Q: The target is a phosphotransferase system IIA component from Vibrionales: MVIQFSGGKIIVTPHEVVVRLGHDNRVTLQAQAEAITLMGKGANVMIANGSESKWSVKLDDEEQLSAIAQTLGCDLL

The starting design is an antibody Fv: VH: QVQLVQSGAEVKKPGASVKVSCKASGYTFTKFMIHWVRQAPGQGLEWMGRIIVKDAVTKYAPRLQDRVTMTRDTSTSTVYMELSSLRSEDTAVYYCARGSDPRGTPFAVWGQGTTVTVSS VL: DVVMTQSPLSLPVTLGQPASISCKSSQSVLNEVFGNQLNWFQQRPGQSPRRLIYKGSNRDSGVPDRFSGSGSGTDFTLKISRVEAEDVGVYYCMQILEWPDTFGQGTRLEIK

Backbone model:
Amino acid sequence: MVIQFSGGKIIVTPHEVVVRLGHDNRVTLQAQAEAITLMGKGANVMIANGSESKWSVKLDDEEQLSAIAQTLGCDLL
Amino acid sequence: QVQLVQSGAEVKKPGASVKVSCKASGYTFTKFMIHWVRQAPGQGLEWMGRIIVKDAVTKYAPRLQDRVTMTRDTSTSTVYMELSSLRSEDTAVYYCARGSDPRGTPFAVWGQGTTVTVSS
Amino acid sequence: DVVMTQSPLSLPVTLGQPASISCKSSQSVLNEVFGNQLNWFQQRPGQSPRRLIYKGSNRDSGVPDRFSGSGSGTDFTLKISRVEAEDVGVYYCMQILEWPDTFGQGTRLEIK
């Protein structure tokens, strides 16, 4: 699953997430699926709290977060 | 160091339930998901579902969704799989396996297996 | 569901000879970033499965270099360059691109 957003793109499998930021993919963020928390209701943030890194990315709308939640099989808060 | 240790063998009658435990050690329990996979005698492997430990969010195989329940206890670092309304075809070895390892890929670590026998 | 088909289902091999196991998926398991979402497992008699290969071709730590994985997309191969007695067991491929995760039927390797 690939999700385009204003900051770049998000690539999702049931087990992993990668965010490629910018039009040149200069920044790549990675996390295991179980490290992801999705915050909707105006926040529109994907948070990763993994064993080796912590990061967050603001998305454009709740529809993008919902698509990520479906692919990962996790809740949208 | 990373280990998953499962509860002992069970013998059940049709219609009963079984609850198998999987105790984790050697890593941060709440940062990983746990999968369950079963294997009937002489048969292949069947994925049953998984639980995300941090928030207990589950996903189950559609064939088992009505009968399987996965839970966890963070105070004992233990995941449980309960299968209800048992039938003879549920006779199998039940395995737990850890989700993503630090290199980003699942199923590197497995429990020793729990034999569940369903017979009248 | 993604169907994983292995061949052969039974593989008798002479000690020291090569072995080759095929796994074919009903759809591509290649992700543009994460690569091939395919694992290989070995299950020795009476034991839990052991992961040998992840992402189609990457050998796990502690797996002998006589094991190798190749292929991409829909067609994958596990090779054992020189079969040893300890290699007896059942080998499974598994796709992890889409829920539910699915296994091949298994290939039983035996020494003839």

How does it sit?

A: All structures and binding outcomes here are computational predictions, not measurements. Numbering runs sequentially along each chain.

The light chain covers the target's strands around Ile11 and Val18 and the loop at Pro14 and His15. The heavy chain surrounds target Glu34, and both chains reach the backbone near target Leu72. This design is our first reference.

Q: What does heavy-chain serine 100 to asparagine do?

A: This CDR-H3 serine rests against target Gln32, and its backbone hydrogen-bonds to Glu34. The substitution is predicted to impair binding. No reliable pose emerges; perhaps the larger side chain lacks room.

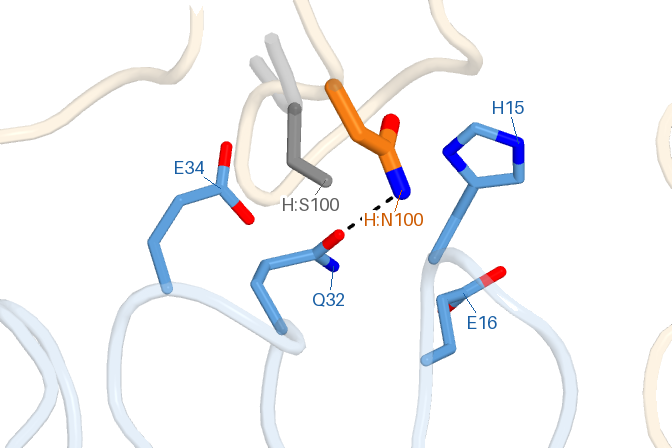
Heavy-chain serine 100 (gray) to asparagine (orange), with target His15, Glu16, Gln32 and Glu34 in blue. In every panel, a dashed line is a polar contact in that particular model; the description keeps to bonds found in a majority of the models.

Q: And heavy-chain arginine 50 to tyrosine?

A: From CDR-H2, the arginine hydrogen-bonds to the backbone of target Leu72 and Gly73. Tyrosine is predicted to impair binding severely. The mutant cannot be placed confidently, but tyrosine probably cannot reproduce those bonds.

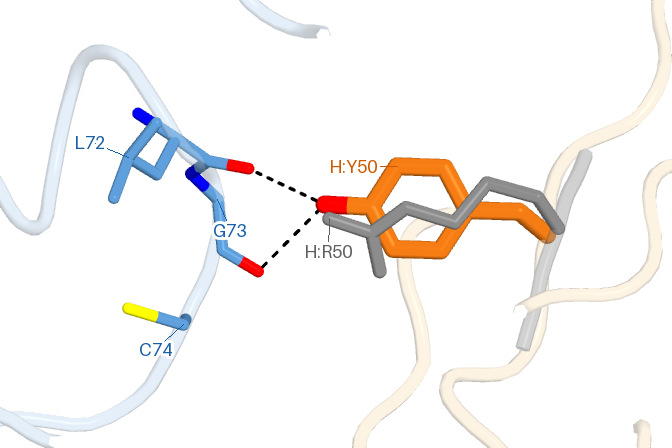
Heavy-chain arginine 50 to tyrosine, with target Leu72, Gly73 and Cys74.

Q: What about heavy-chain threonine 105 to arginine?

A: This CDR-H3 threonine has no stable target contact. Predicted binding stays about the same. Arginine finds no partner either, while backbone hydrogen bonds shift: heavy-chain Pro102 gains one to target Gln30, and heavy-chain Ser100 loses its own to target Glu34.

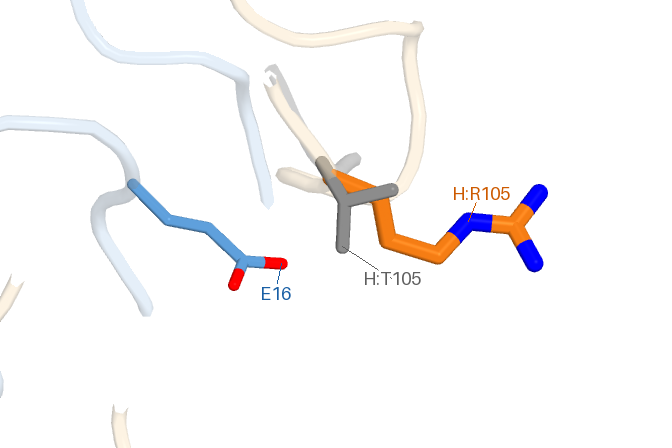
Heavy-chain threonine 105 to arginine, with target Glu16.

Q: And heavy-chain threonine 105 to tyrosine?

A: Replacing that same unengaged threonine leaves predicted binding similar. Contacts shift elsewhere, but tyrosine also makes none that persist, suggesting this position contributes little.

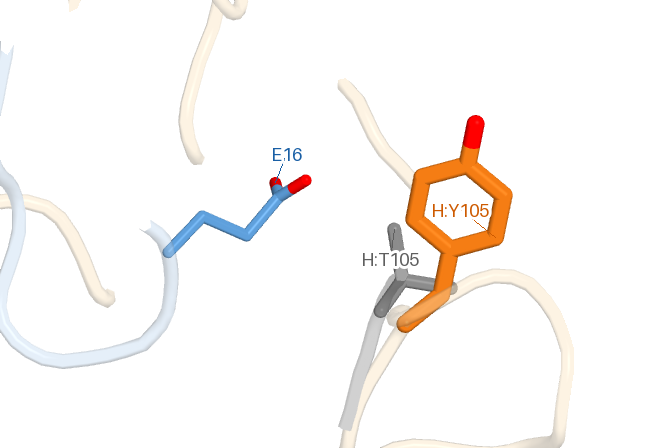
Heavy-chain threonine 105 to tyrosine, with target Glu16.

Q: How does light-chain leucine 97 to arginine fare?

A: The leucine, in CDR-L3, grazes target Thr13 and Pro14. Essentially no change in binding is predicted. Arginine only brushes Pro14, so the position seems peripheral.

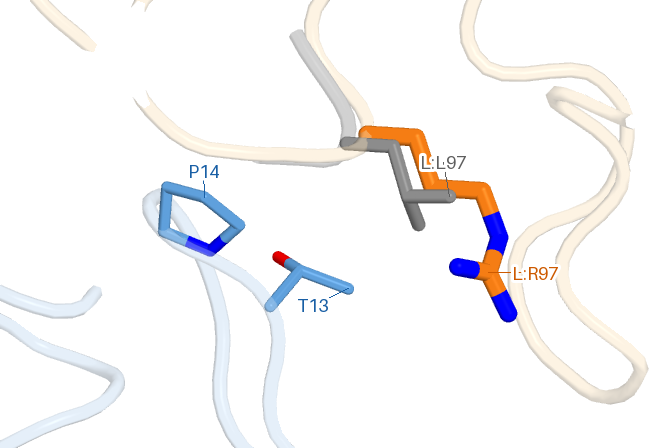
Light-chain leucine 97 to arginine, with target Thr13 and Pro14.

Q: What about heavy-chain serine 100 to glycine?

A: The serine contacts target Gln32 and Glu34, and predicted binding holds steady without it. Glycine only skims both residues. Given the asparagine result, staying small may matter more here than those contacts.

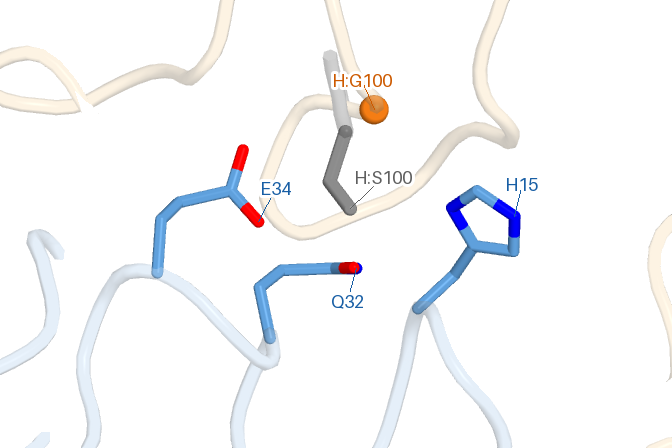
Heavy-chain serine 100 to glycine, with target His15, Gln32 and Glu34.

Q: And heavy-chain methionine 33 to arginine?

A: This CDR-H1 methionine lies against target Glu34 and hydrogen-bonds to it through its own backbone. Arginine is predicted to impair binding greatly, and no dependable pose results. Although its charge complements glutamate, it may fit poorly where methionine packs.

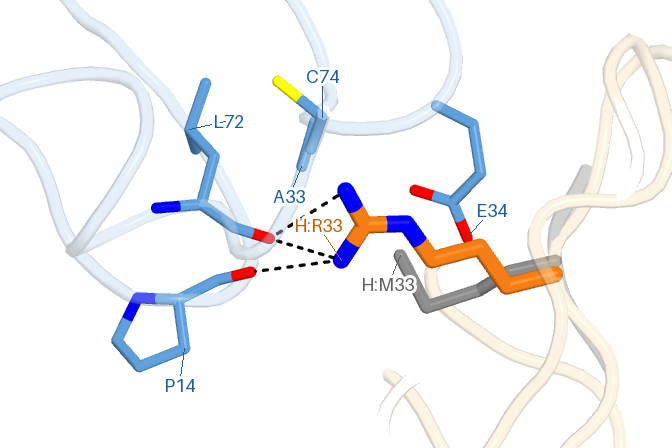
Heavy-chain methionine 33 to arginine, with target Pro14, Glu34 and Leu72.

Q: What does light-chain aspartate 101 to histidine do?

A: The aspartate, in CDR-L3, hydrogen-bonds to target His15. Histidine is predicted to improve binding greatly, and this mutant becomes the reference. It keeps a hydrogen bond to His15 while packing against both Pro14 and His15, so the ring probably helps by combining polar bonding with a broader contact surface.

Nearby, light-chain Ile96 gains a backbone bond to target His15. Light-chain Trp99 gains packing against target Leu72 and Gly73, giving up its His15 contact and Leu72 hydrogen bond. Heavy-chain Lys54 loses its bond to target Thr37.

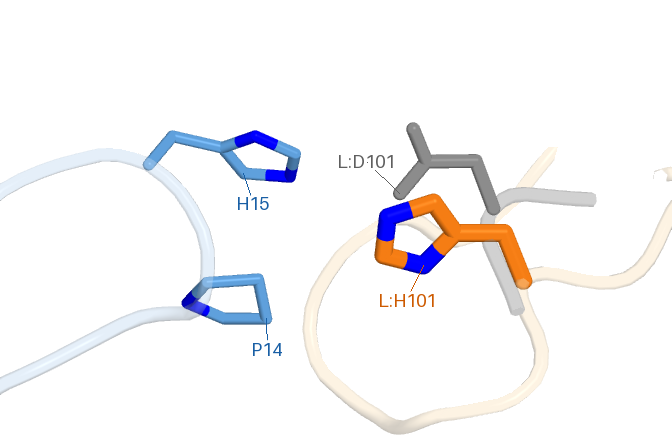
Light-chain aspartate 101 to histidine, with target Pro14 and His15.

Q: How about heavy-chain lysine 59 to threonine?

A: This CDR-H2 lysine just reaches target Gly73. The substitution is predicted to impair binding. Threonine gains a hydrogen bond to the Gly73 backbone, while light-chain Trp99 stops packing there. The trade may be unfavorable, though the contacts alone do not settle why.

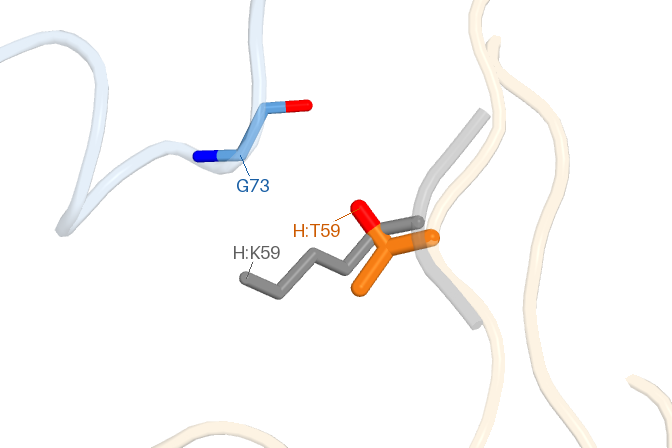
Heavy-chain lysine 59 to threonine, with target Gly73.

Q: And light-chain tryptophan 99 to threonine?

A: The CDR-L3 tryptophan spans target Pro14, Leu72 and Gly73 and hydrogen-bonds to the Thr71 backbone. Threonine is predicted to impair binding. Of those contacts only Pro14 remains, and new heavy-chain contacts apparently fail to compensate. A small side chain probably cannot bridge the two target segments.

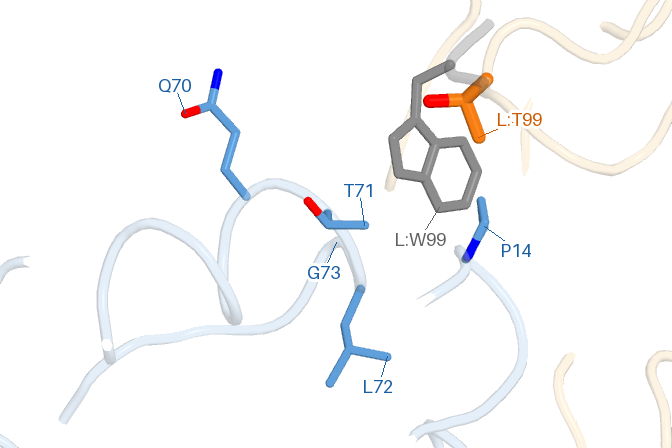
Light-chain tryptophan 99 to threonine, with target Pro14, Thr71, Leu72 and Gly73.

Q: What happens with light-chain histidine 101 to leucine?

A: The histidine nestles against target Pro14 and His15, hydrogen-bonding to the latter. Replacing it is predicted to impair binding. Leucine scarcely meets His15, suggesting that hydrophobic bulk cannot stand in for the ring's shape and polarity.

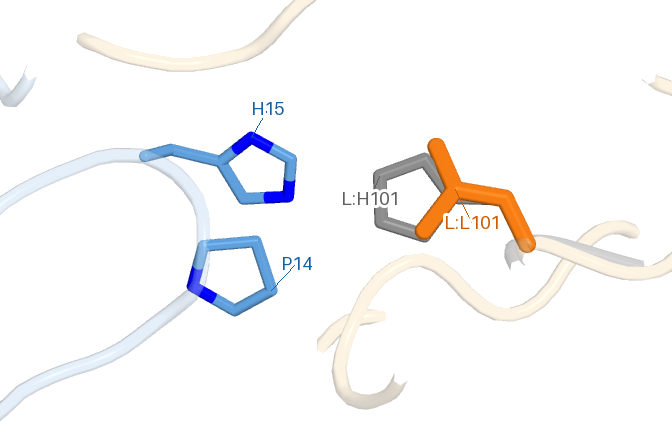
Light-chain histidine 101 to leucine, with target Pro14 and His15.

Q: And light-chain lysine 55 to arginine?

A: This CDR-L2 lysine forms a salt bridge with target Glu16. The mutant is predicted to bind much like the reference. Arginine preserves the bridge, so either positive side chain seems to serve.

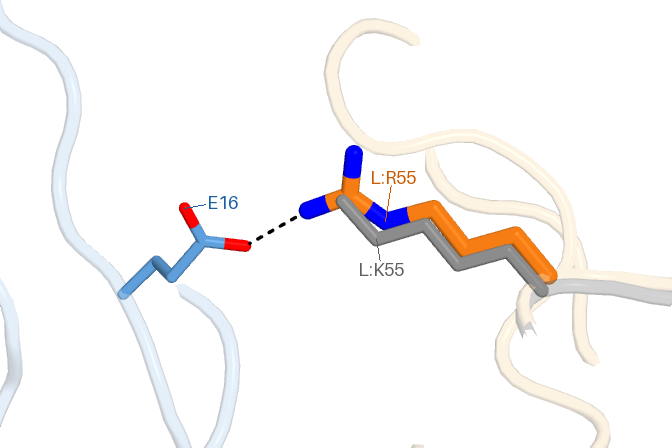
Light-chain lysine 55 to arginine, with target Glu16.

Q: What about heavy-chain arginine 103 to proline?

A: The arginine, in CDR-H3, has no lasting contact with the target. Proline is predicted to improve binding, and it joins light-chain His101 in the new reference. It touches target Glu16 and Gln32 only lightly, which hardly explains the gain. Proline restricts backbone motion and may steady the loop.

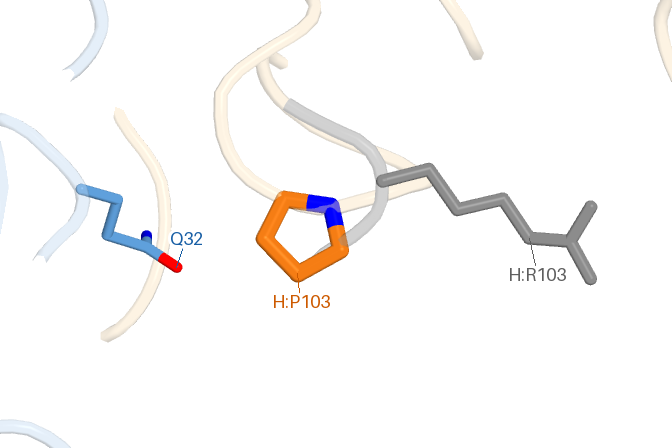
Heavy-chain arginine 103 to proline, with target Gln32.

Q: How does heavy-chain lysine 54 to arginine fare?

A: This CDR-H2 lysine hydrogen-bonds to the backbone of target Glu34. Predicted binding is little changed, so lysine stays. Arginine keeps that bond, adds others to target Thr37 and the Ala35 and Ile36 backbone, and leans on Ala35. The cost of shedding water may offset these additions.

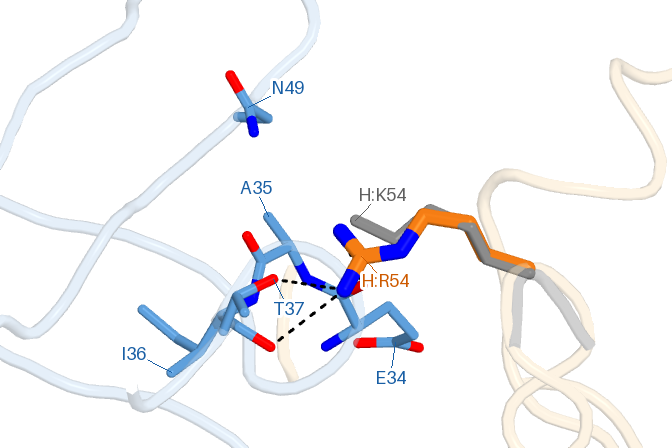
Heavy-chain lysine 54 to arginine, with target Glu34, Ala35, Ile36 and Thr37.

Q: And heavy-chain arginine 50 to glycine?

A: The arginine still bonds to the backbone of target Leu72 and Gly73. Removing its side chain is predicted to impair binding sharply. Glycine makes no stable contact, and heavy-chain Ile52 and light-chain Ile96 and Trp99 each lose one. Together with the tyrosine mutant, this suggests a need for arginine's reach and hydrogen-bond donors.

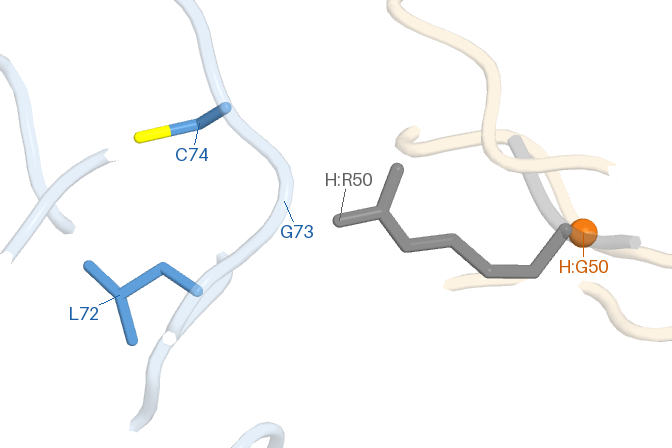
Heavy-chain arginine 50 to glycine, with target Leu72, Gly73 and Cys74.

Q: What does light-chain phenylalanine 34 to methionine do?

A: This CDR-L1 ring covers target Ile11, Thr13, Glu16, Val17 and Val18. The substitution is predicted to be roughly neutral and is not kept. Methionine covers the same residues, so a large hydrophobic side chain may suffice, aromatic or not.

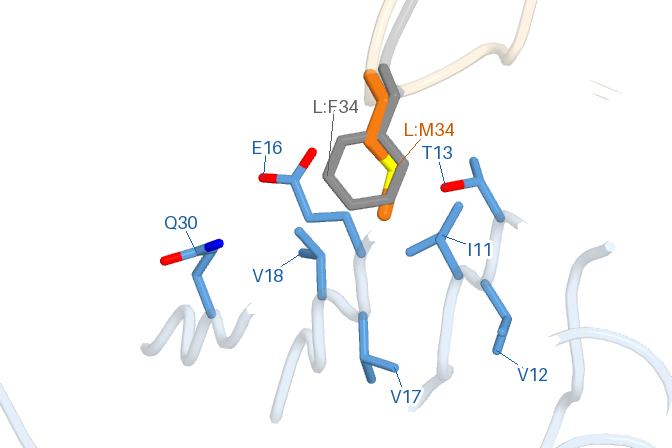
Light-chain phenylalanine 34 to methionine, with target Ile11, Thr13, Glu16, Val17 and Val18.

Q: Which design comes out best?

A: The one combining light-chain aspartate 101 to histidine with heavy-chain arginine 103 to proline. Its interface is modelled confidently, and the pair is predicted to improve binding greatly over the start.

Its sequence is: VH: QVQLVQSGAEVKKPGASVKVSCKASGYTFTKFMIHWVRQAPGQGLEWMGRIIVKDAVTKYAPRLQDRVTMTRDTSTSTVYMELSSLRSEDTAVYYCARGSDPPGTPFAVWGQGTTVTVSS VL: DVVMTQSPLSLPVTLGQPASISCKSSQSVLNEVFGNQLNWFQQRPGQSPRRLIYKGSNRDSGVPDRFSGSGSGTDFTLKISRVEAEDVGVYYCMQILEWPHTFGQGTRLEIK

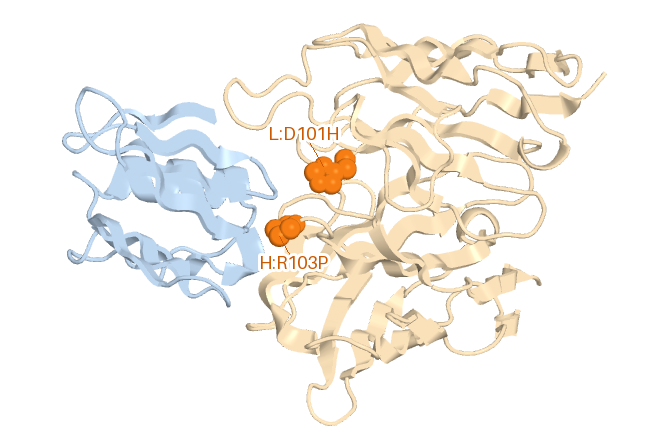
The final complex, with the target pale blue, the binder pale orange and the substituted side chains as orange spheres.

Q: So what does this target want from a binder?

A: The predictions favor a polar ring, histidine, at light-chain 101 against target Pro14 and His15, and tryptophan at light-chain 99 to bridge that loop and the segment around target Leu72. In the heavy chain, they favor Arg50 bonding to the target backbone, Met33 against target Glu34, a small residue at 100 and proline at 103. Light-chain 34 accepts phenylalanine or methionine, and light-chain 55 lysine or arginine.

They argue against tyrosine or glycine at heavy-chain 50, arginine at heavy-chain 33, asparagine at heavy-chain 100, threonine at heavy-chain 59 or light-chain 99, and leucine at light-chain 101. Extra hydrogen bonds alone do not ensure better predicted binding.